Designing a nanobody against a Bacillales esterase/lipase

The starting design is a nanobody that sits against a helix and a neighbouring strand of its target, an esterase/lipase from Bacillales. Every structure and outcome here reflects a computed view of the interface, with nothing measured in a lab.

Target sequence: MKYFVEDIFLNGHKQAVLLLHSFTSNAKEMHYVAKMLHNKGYTSYAPNLAGHGASPEQLFASSMEQIWKHSRQAVQFLIDEKYEAITVIGQSLGGVLGIRLANEFPEVKALCIISSPVLERPVEGLEQRVVYYSKRYLQNRGSSEQELEAFLNNHFPRPEEKLIALQQFIVETGKQLHLLKQPLFLAKGMLDEPVFHQSIDIIEQTAQSNIIMKKQYDNSGHLITLGKERQLLTEDIIRFIDGIKKRTV

Starting nanobody: QWQLVESGGGLVQAGGSLRLSCTASGRTISGHPMGWYRQTAGNEREWVAYILRNGLLLYADSVKGRFTISRDNAKNTVYLQMNSLKPEDTAVYYCAAKISSYSDYDIRRVGISWGQGTPVTVSS

Folding the sequences together gives this model.
């Protein structure tokens, strides 16, 4: 795993697209989609969320409040660069942030939600992602399993408390779906867990959006942007963005 | 043409119960997400409860354990059973149905059909 990941900004001539990655990931998770959109003339911006794209210590030191604040700053940056229309594309946590951004910023004209949760679930899956990320970081430095355990105990001693804040953010965002009015693109990977399938179905049925495109990807798990169907996903997103421009009524 | 007509509102004392009905005409409610919203003067409509296509029930925190949404497809009617009513439940209650039509490239236009509302007053 690369230790430091740079933000992605690809300047184009069409509206801006803000691409938000999942928890424990980084901007590279969105790179393929960002590049393909840029090739179609869109400005693509895929920042690393607060505490992401570097060491696990930085992730552990970050808070959900800082992650939320940084996502708002990413939208504000595009507004300050004079983009009047922004599409937000978010995978998992990134889509949860996208719902909140769409509700707060009228400049967000469309939202693409990929594999995002809005339901309560046990935090063990999130904990496993943190452990996996930390293990890969330490393995690249030759560390033992005993050193991994010591590292986690020293830098992430209360994982349940931190992950509860993330889970609360997800559940509270689900309570705000009735405010969501932007055109929606919704994607689920059919190999993903049922809680994510149910979450996409809840978003589809409870949002107040007047325009919805919902797609299933039969050979994709949770992270569709990194899988075998990422080209098909990106083509569908492009059709969605282009299609809503023709329906500006 | 889809029409939704709410009934069952009225005045009730705190702690009492009401059952709201929403009868649809022009289309069947089967296969459509249905819900209840409420609105007080000067405020946006507030979500209360949903019943999804697959029968999943969702409630706002303020009404969980007190309100129950259900539907009867044979009568083309959605219900909201409101128990243990509080003065803050005072509002105009609206039935809502989500309706889709298809257009180009798998993109659906989704409308919300609203009833005219039924007022509920909960006295202290």

Residues are numbered sequentially along each chain, not by an antibody scheme. The binder's Pro33 (CDR1), Tyr50, Leu52, Arg53 and Leu56 (CDR2) and Lys98 (CDR3) gather around the target helix spanning Ile202 to Thr206. Further along CDR3, Arg108 and Val110 pair their backbones with target Ile212 and Asn210.

1. With histidine in place of Arg53, glutamate in place of Asp106 and tyrosine in place of Ile112, how does the binder compare with the start? It is predicted to bind far worse. Arg53 and Asp106 originally form salt bridges with target Glu204 and Lys215, and a short, mostly neutral histidine probably cannot keep the first. The mutant has no reliable pose to confirm this.

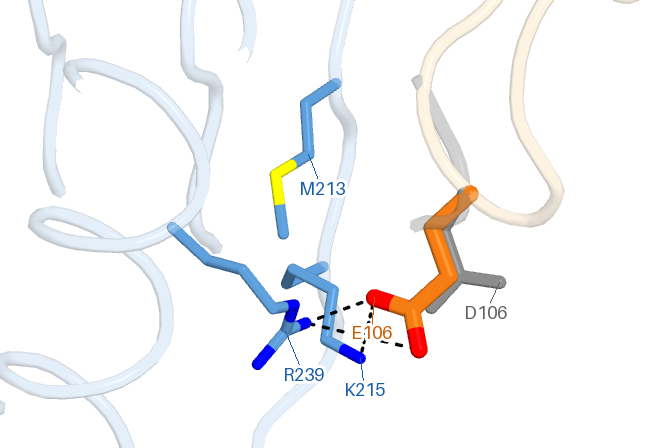
Glutamate (orange) replaces binder Asp106 (gray), with target Met213, Lys215 and Arg239 in blue. Throughout, dashed lines are the polar contacts of just the one model drawn; the text follows the consensus of the predictions, so the two can differ.

2. Is binding enhanced by leucine in place of Tyr50, histidine in place of Leu52 and lysine in place of Arg108? No, predicted binding is greatly diminished, and the mutant cannot be placed with confidence. Leucine lacks the hydroxyl that Tyr50 offers the backbone of target Thr206, and polar histidine may suit target Ile202 less well than Leu52 does.

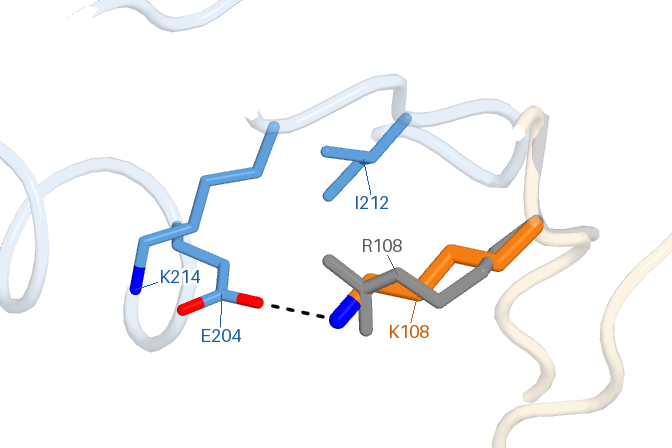
Lysine replaces binder Arg108, shown with target Glu204, Ile212 and Lys214.

3. Would glutamine in place of Pro33, histidine in place of Tyr50 and tyrosine in place of Arg109 disrupt binding? Yes, severely, in the prediction. Tyr109 trades a like-charge encounter with target Arg247 for a hydrogen bond, but losses at the helix seem to outweigh this. Gln33 only grazes target Gln205, binder Lys98 no longer rests on it, and His50 lacks the hydrogen bond to target Thr206.

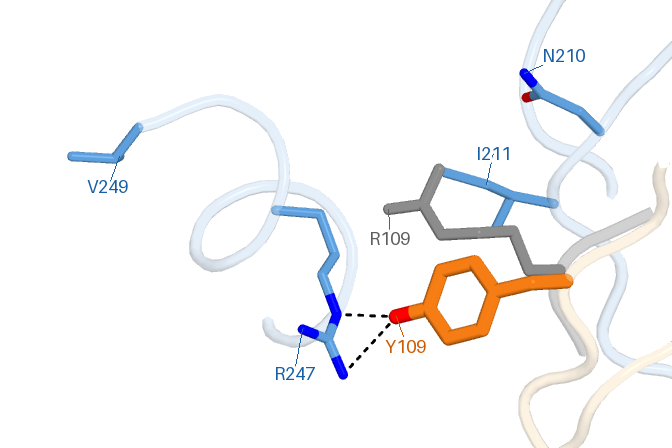
Tyrosine replaces binder Arg109, shown with target Asn210, Ile211 and Arg247.

4. How does the mutant with glycine in place of Asp106, isoleucine in place of Arg108 and asparagine in place of Val110 stack up against the start? It is ahead on predicted binding and becomes the working design. Gly106 pairs its backbone with target Lys214, Ile108 nestles against target Glu204, Ile212 and Lys214, and Asn110 adds a hydrogen bond to the backbone of target Ser209. The salt bridges from binder positions 104, 106 and 108 disappear, suggesting that a close fit along the strand is worth more than those charges.

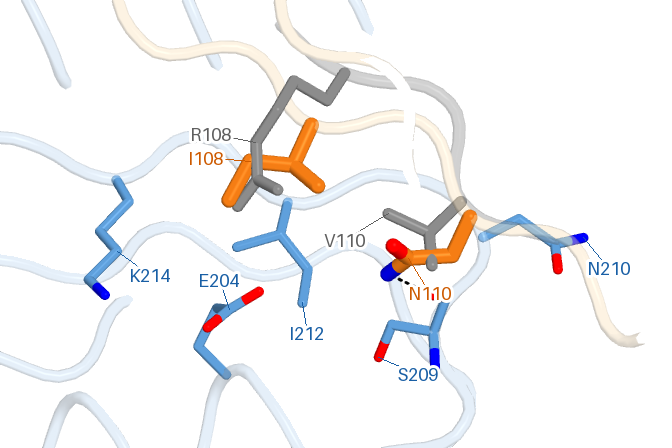
Isoleucine and asparagine replace binder Arg108 and Val110, shown with target Glu204, Ser209, Asn210, Ile212 and Lys214.

5. With methionine in place of Leu52, leucine in place of Ile107 and valine in place of Ile108, how does the binder compare with the working design? It is predicted to bind far worse. The original side chains fit against the target's helix, Met213 and Ile212, respectively. All three stay hydrophobic, so exact shape may matter, but no dependable pose explains the drop.

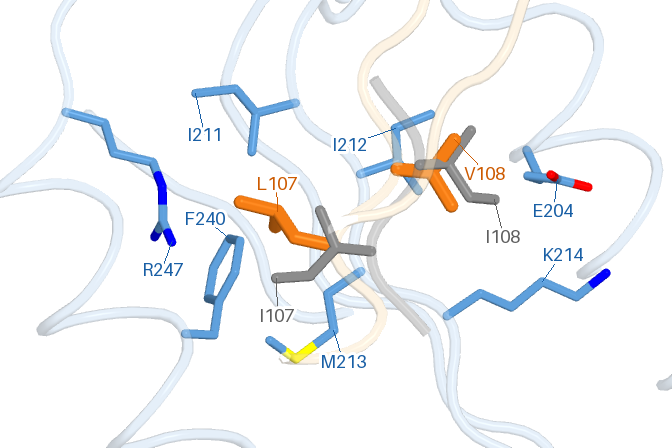
Leucine and valine replace binder Ile107 and Ile108, shown with target Glu204, Ile212, Met213 and Lys214.

6. Is binding enhanced by glycine in place of Tyr105, aspartate in place of Gly106 and leucine in place of Ile108? No, it is predicted to diminish. Asp106 forms salt bridges with target Lys215 and Arg239 but gives up the backbone bond to Lys214. Leu108 retains only target Ile212, and Gly105 loses the tyrosine's contact with Arg239. Added charge pairs apparently do not repay a looser fit.

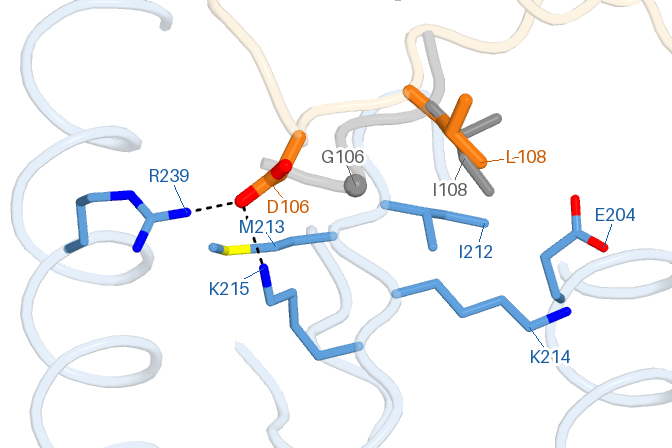
Aspartate and leucine replace binder Gly106 and Ile108, shown with target Ile212, Lys214, Lys215 and Arg239.

7. Would histidines in place of Leu52 and Arg53, with methionine in place of Gly106, disrupt binding? Yes, predicted binding falls sharply, and the pose is uncertain. The histidines may weaken the hold on target Ile202, Glu204 and Gln205, while methionine may crowd the spot where glycine meets the target's backbone.

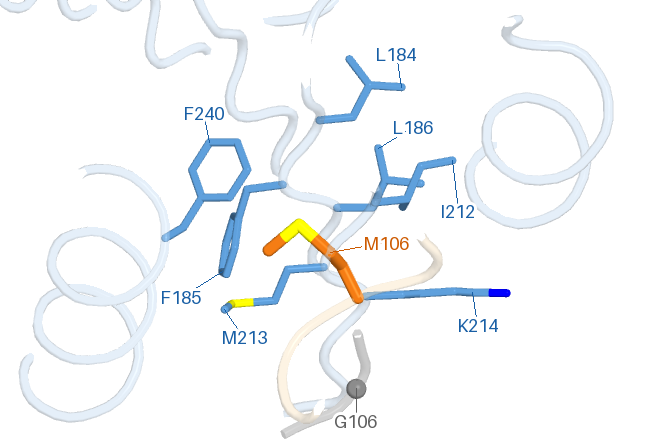
Methionine replaces binder Gly106, overlaid on the working design's pose with target Leu184, Phe185, Leu186, Met213 and Lys214.

8. How does the mutant with valine in place of Ile99, tyrosine in place of Ile108 and valine in place of Asn110 stack up? It is behind the working design on predicted binding. Tyr108 hydrogen-bonds to target Glu204, but binder Lys98 and Gly106 lose their bonds to the backbones of target Glu204 and Lys214, perhaps because the ring needs more room. Val110 cannot keep the bond to target Ser209, and position 99 makes no lasting contact either way.

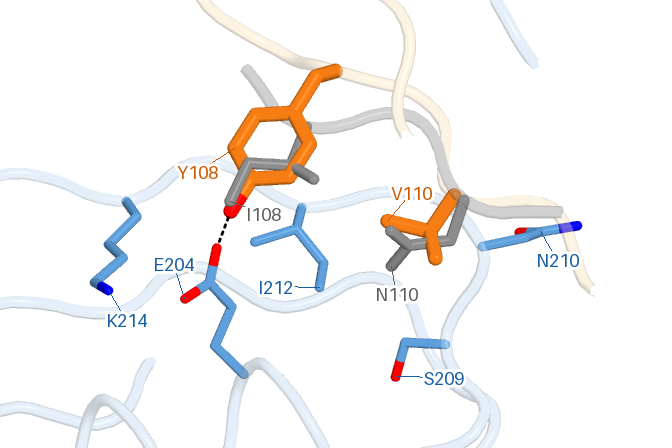
Tyrosine and valine replace binder Ile108 and Asn110, shown with target Glu204, Ser209, Ile212 and Lys214.

9. With valine in place of Ile29, tyrosine in place of Leu56 and leucine in place of Ser103, how does the binder compare? It is predicted to bind better, and all three substitutions join the working design. Tyr56 keeps the contact with target Ile202 and extends to target Leu119, while binder Leu58 settles against target Thr206. Positions 29 and 103 stay out of steady contact, so the ring's wider hydrophobic coverage is a plausible cause, though it is not tested alone.

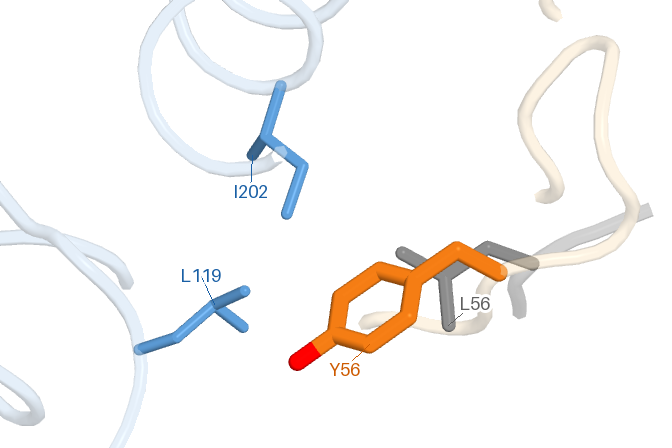
Tyrosine replaces binder Leu56, shown with target Leu119 and Ile202.

10. Is binding enhanced by lysine in place of Pro33, alanine in place of Ile107 and glutamine in place of Ile108? No, computed binding is much weaker, with no trustworthy pose. Alanine would cover less of target Met213, glutamine puts a polar group beside target Ile212, and a long lysine may fit target Gln205 less neatly than proline.

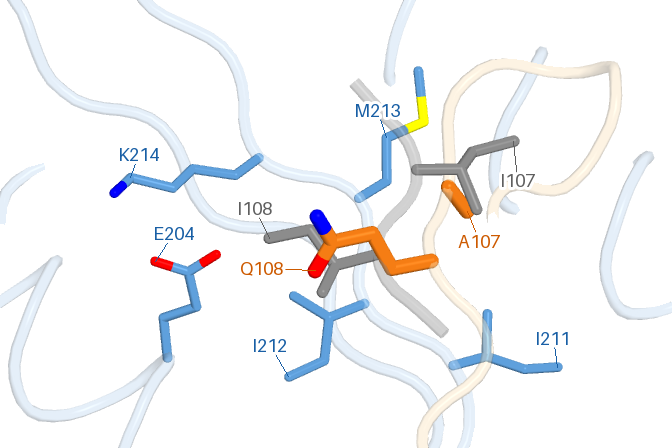
Alanine and glutamine replace binder Ile107 and Ile108, shown with target Glu204, Ile212, Met213 and Lys214.

11. Would asparagine in place of Pro33, tryptophan in place of Leu58 and histidine in place of Asn110 disrupt binding? Yes, a large loss is predicted. The original residues meet target Gln205, Thr206 and Ser209, respectively. Bulkier rings at 58 and 110 might not fit, but the mutant's placement is too doubtful to tell.

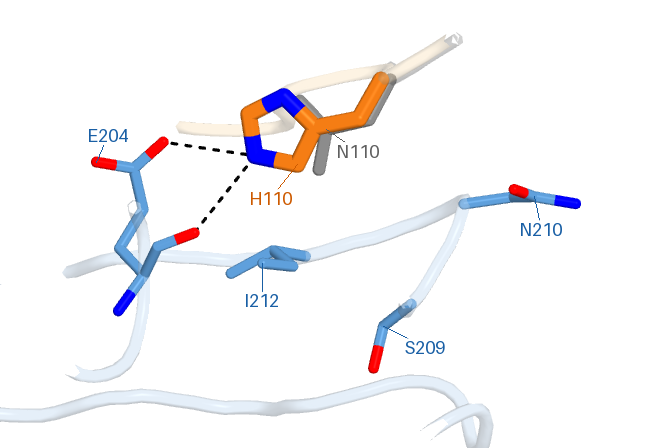
Histidine replaces binder Asn110, shown with target Ser209, Asn210 and Ile212.

12. How does the mutant with aspartate in place of Arg53, tryptophan in place of Tyr56 and leucine in place of Tyr105 stack up? It is far behind on predicted binding. Trp56 adds contact with target Gln198, and the Leu105 backbone bonds to target Lys215. Asp53 still holds target Gln205 but loses the salt bridge to Glu204. Swapping a positive charge for a negative one near that glutamate is the likeliest problem.

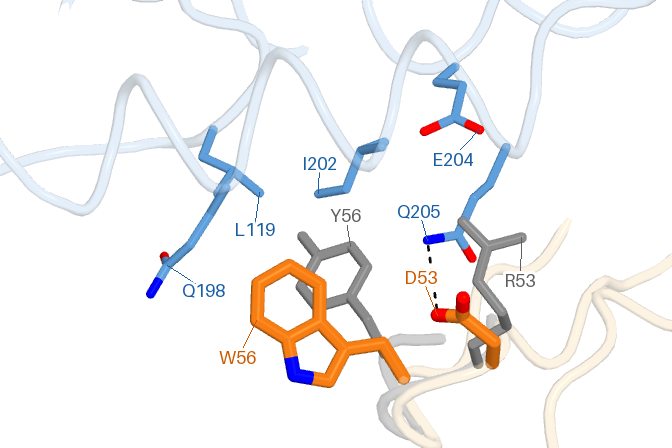
Aspartate and tryptophan replace binder Arg53 and Tyr56, shown with target Leu119, Gln198, Ile202, Glu204 and Gln205.

13. With arginine in place of Tyr102, glycine in place of Tyr105 and tyrosine in place of Ile108, how does the binder compare? It is predicted to bind far worse. Positions 102 and 105 have little target contact before or after. Tyr108 again bonds to target Glu204 while binder Lys98 and Gly106 lose the same hydrogen bonds as in mutant 8, strengthening the suspicion that this ring disturbs the fit.

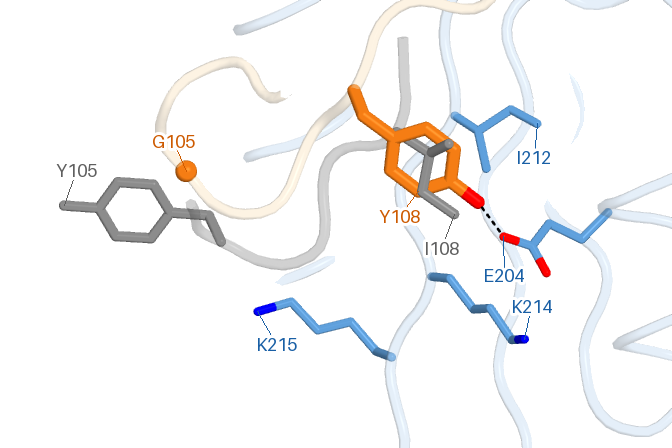
Glycine and tyrosine replace binder Tyr105 and Ile108, shown with target Glu204, Ile212, Lys214 and Lys215.

14. Is binding enhanced by glutamines in place of Pro33 and Tyr50, with tyrosine in place of Ile107? No, it is predicted to drop steeply. Tyr107 spreads beyond target Met213 to Ile211 and Arg247, but both glutamines merely brush the helix. Position 50 loses its hydrogen bond to target Gln208, and binder Tyr56 leaves target Leu119. As in mutant 3, gains near Arg247 seem unable to offset a weaker grip on the helix.

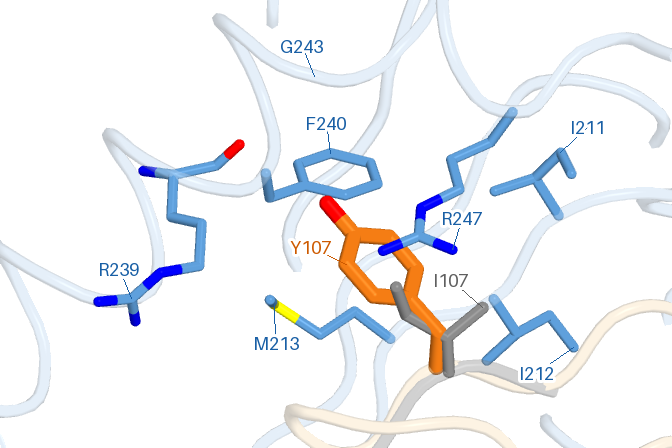
Tyrosine replaces binder Ile107, shown with target Ile211, Met213 and Arg247.

15. Would aspartate in place of Asn54, threonine in place of Leu57 and glycine in place of Tyr105 disrupt binding? No, predicted binding is enhanced, and all three are kept. Where Tyr105 only skims target Met213 and Lys215, the Gly105 backbone hydrogen-bonds to Lys215. Asp54 lightly touches target Gln198, and Thr57 has no steady contact. Glycine's flexibility may help, but it also appears in the poorer mutants 6 and 13, so its own contribution is unresolved.

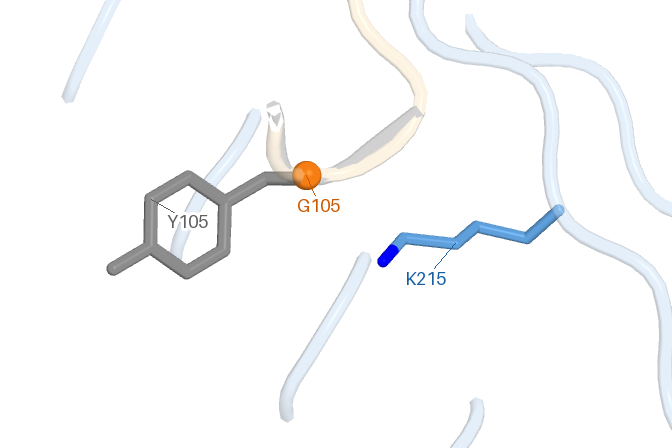
Glycine replaces binder Tyr105, shown with target Lys215.

The best design overall combines the substitutions of mutants 4, 9 and 15, and is predicted to bind far better than the start.

Final nanobody: QWQLVESGGGLVQAGGSLRLSCTASGRTVSGHPMGWYRQTAGNEREWVAYILRDGYTLYADSVKGRFTISRDNAKNTVYLQMNSLKPEDTAVYYCAAKISSYLDGGIIRNGISWGQGTPVTVSS

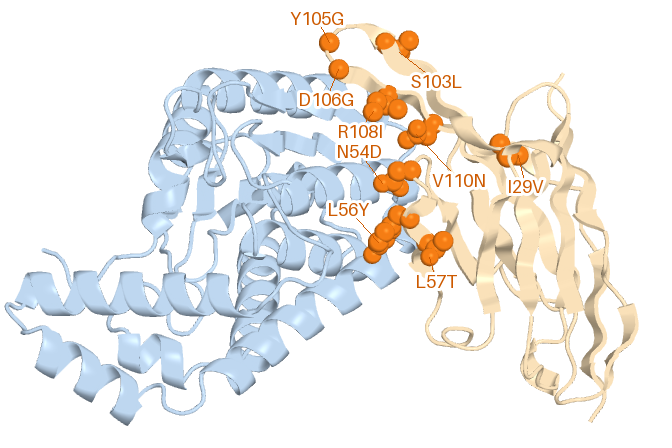
The whole final complex has the target in pale blue, the binder in pale orange and side chains that differ from the start as orange spheres.

The predictions favor a binder that holds the helix and the strand together, although substitutions tested in threes leave each residue's role an inference. At the helix, they favor compact Pro33 against target Gln205, Tyr50 reaching target Thr206 and Gln208, hydrophobic Leu52 on target Ile202, positive Arg53 beside target Glu204, and aromatic Tyr56 spanning target Leu119 and Ile202. Binder Lys98 supplies hydrogen bonds to the target backbone where the helix ends.

Along the strand, they favor backbone hydrogen bonds and snug shape over extra salt bridges. That means glycines at binder positions 105 and 106, isoleucines at 107 and 108 against target Met213 and Ile212, and asparagine at 110 for target Ser209. They argue against removing the binder's positive charge at 53, replacing Pro33, Tyr50 or Leu52, adding a side chain at 106, or exchanging Ile108 for a ring, a polar residue or even a close hydrophobic relative.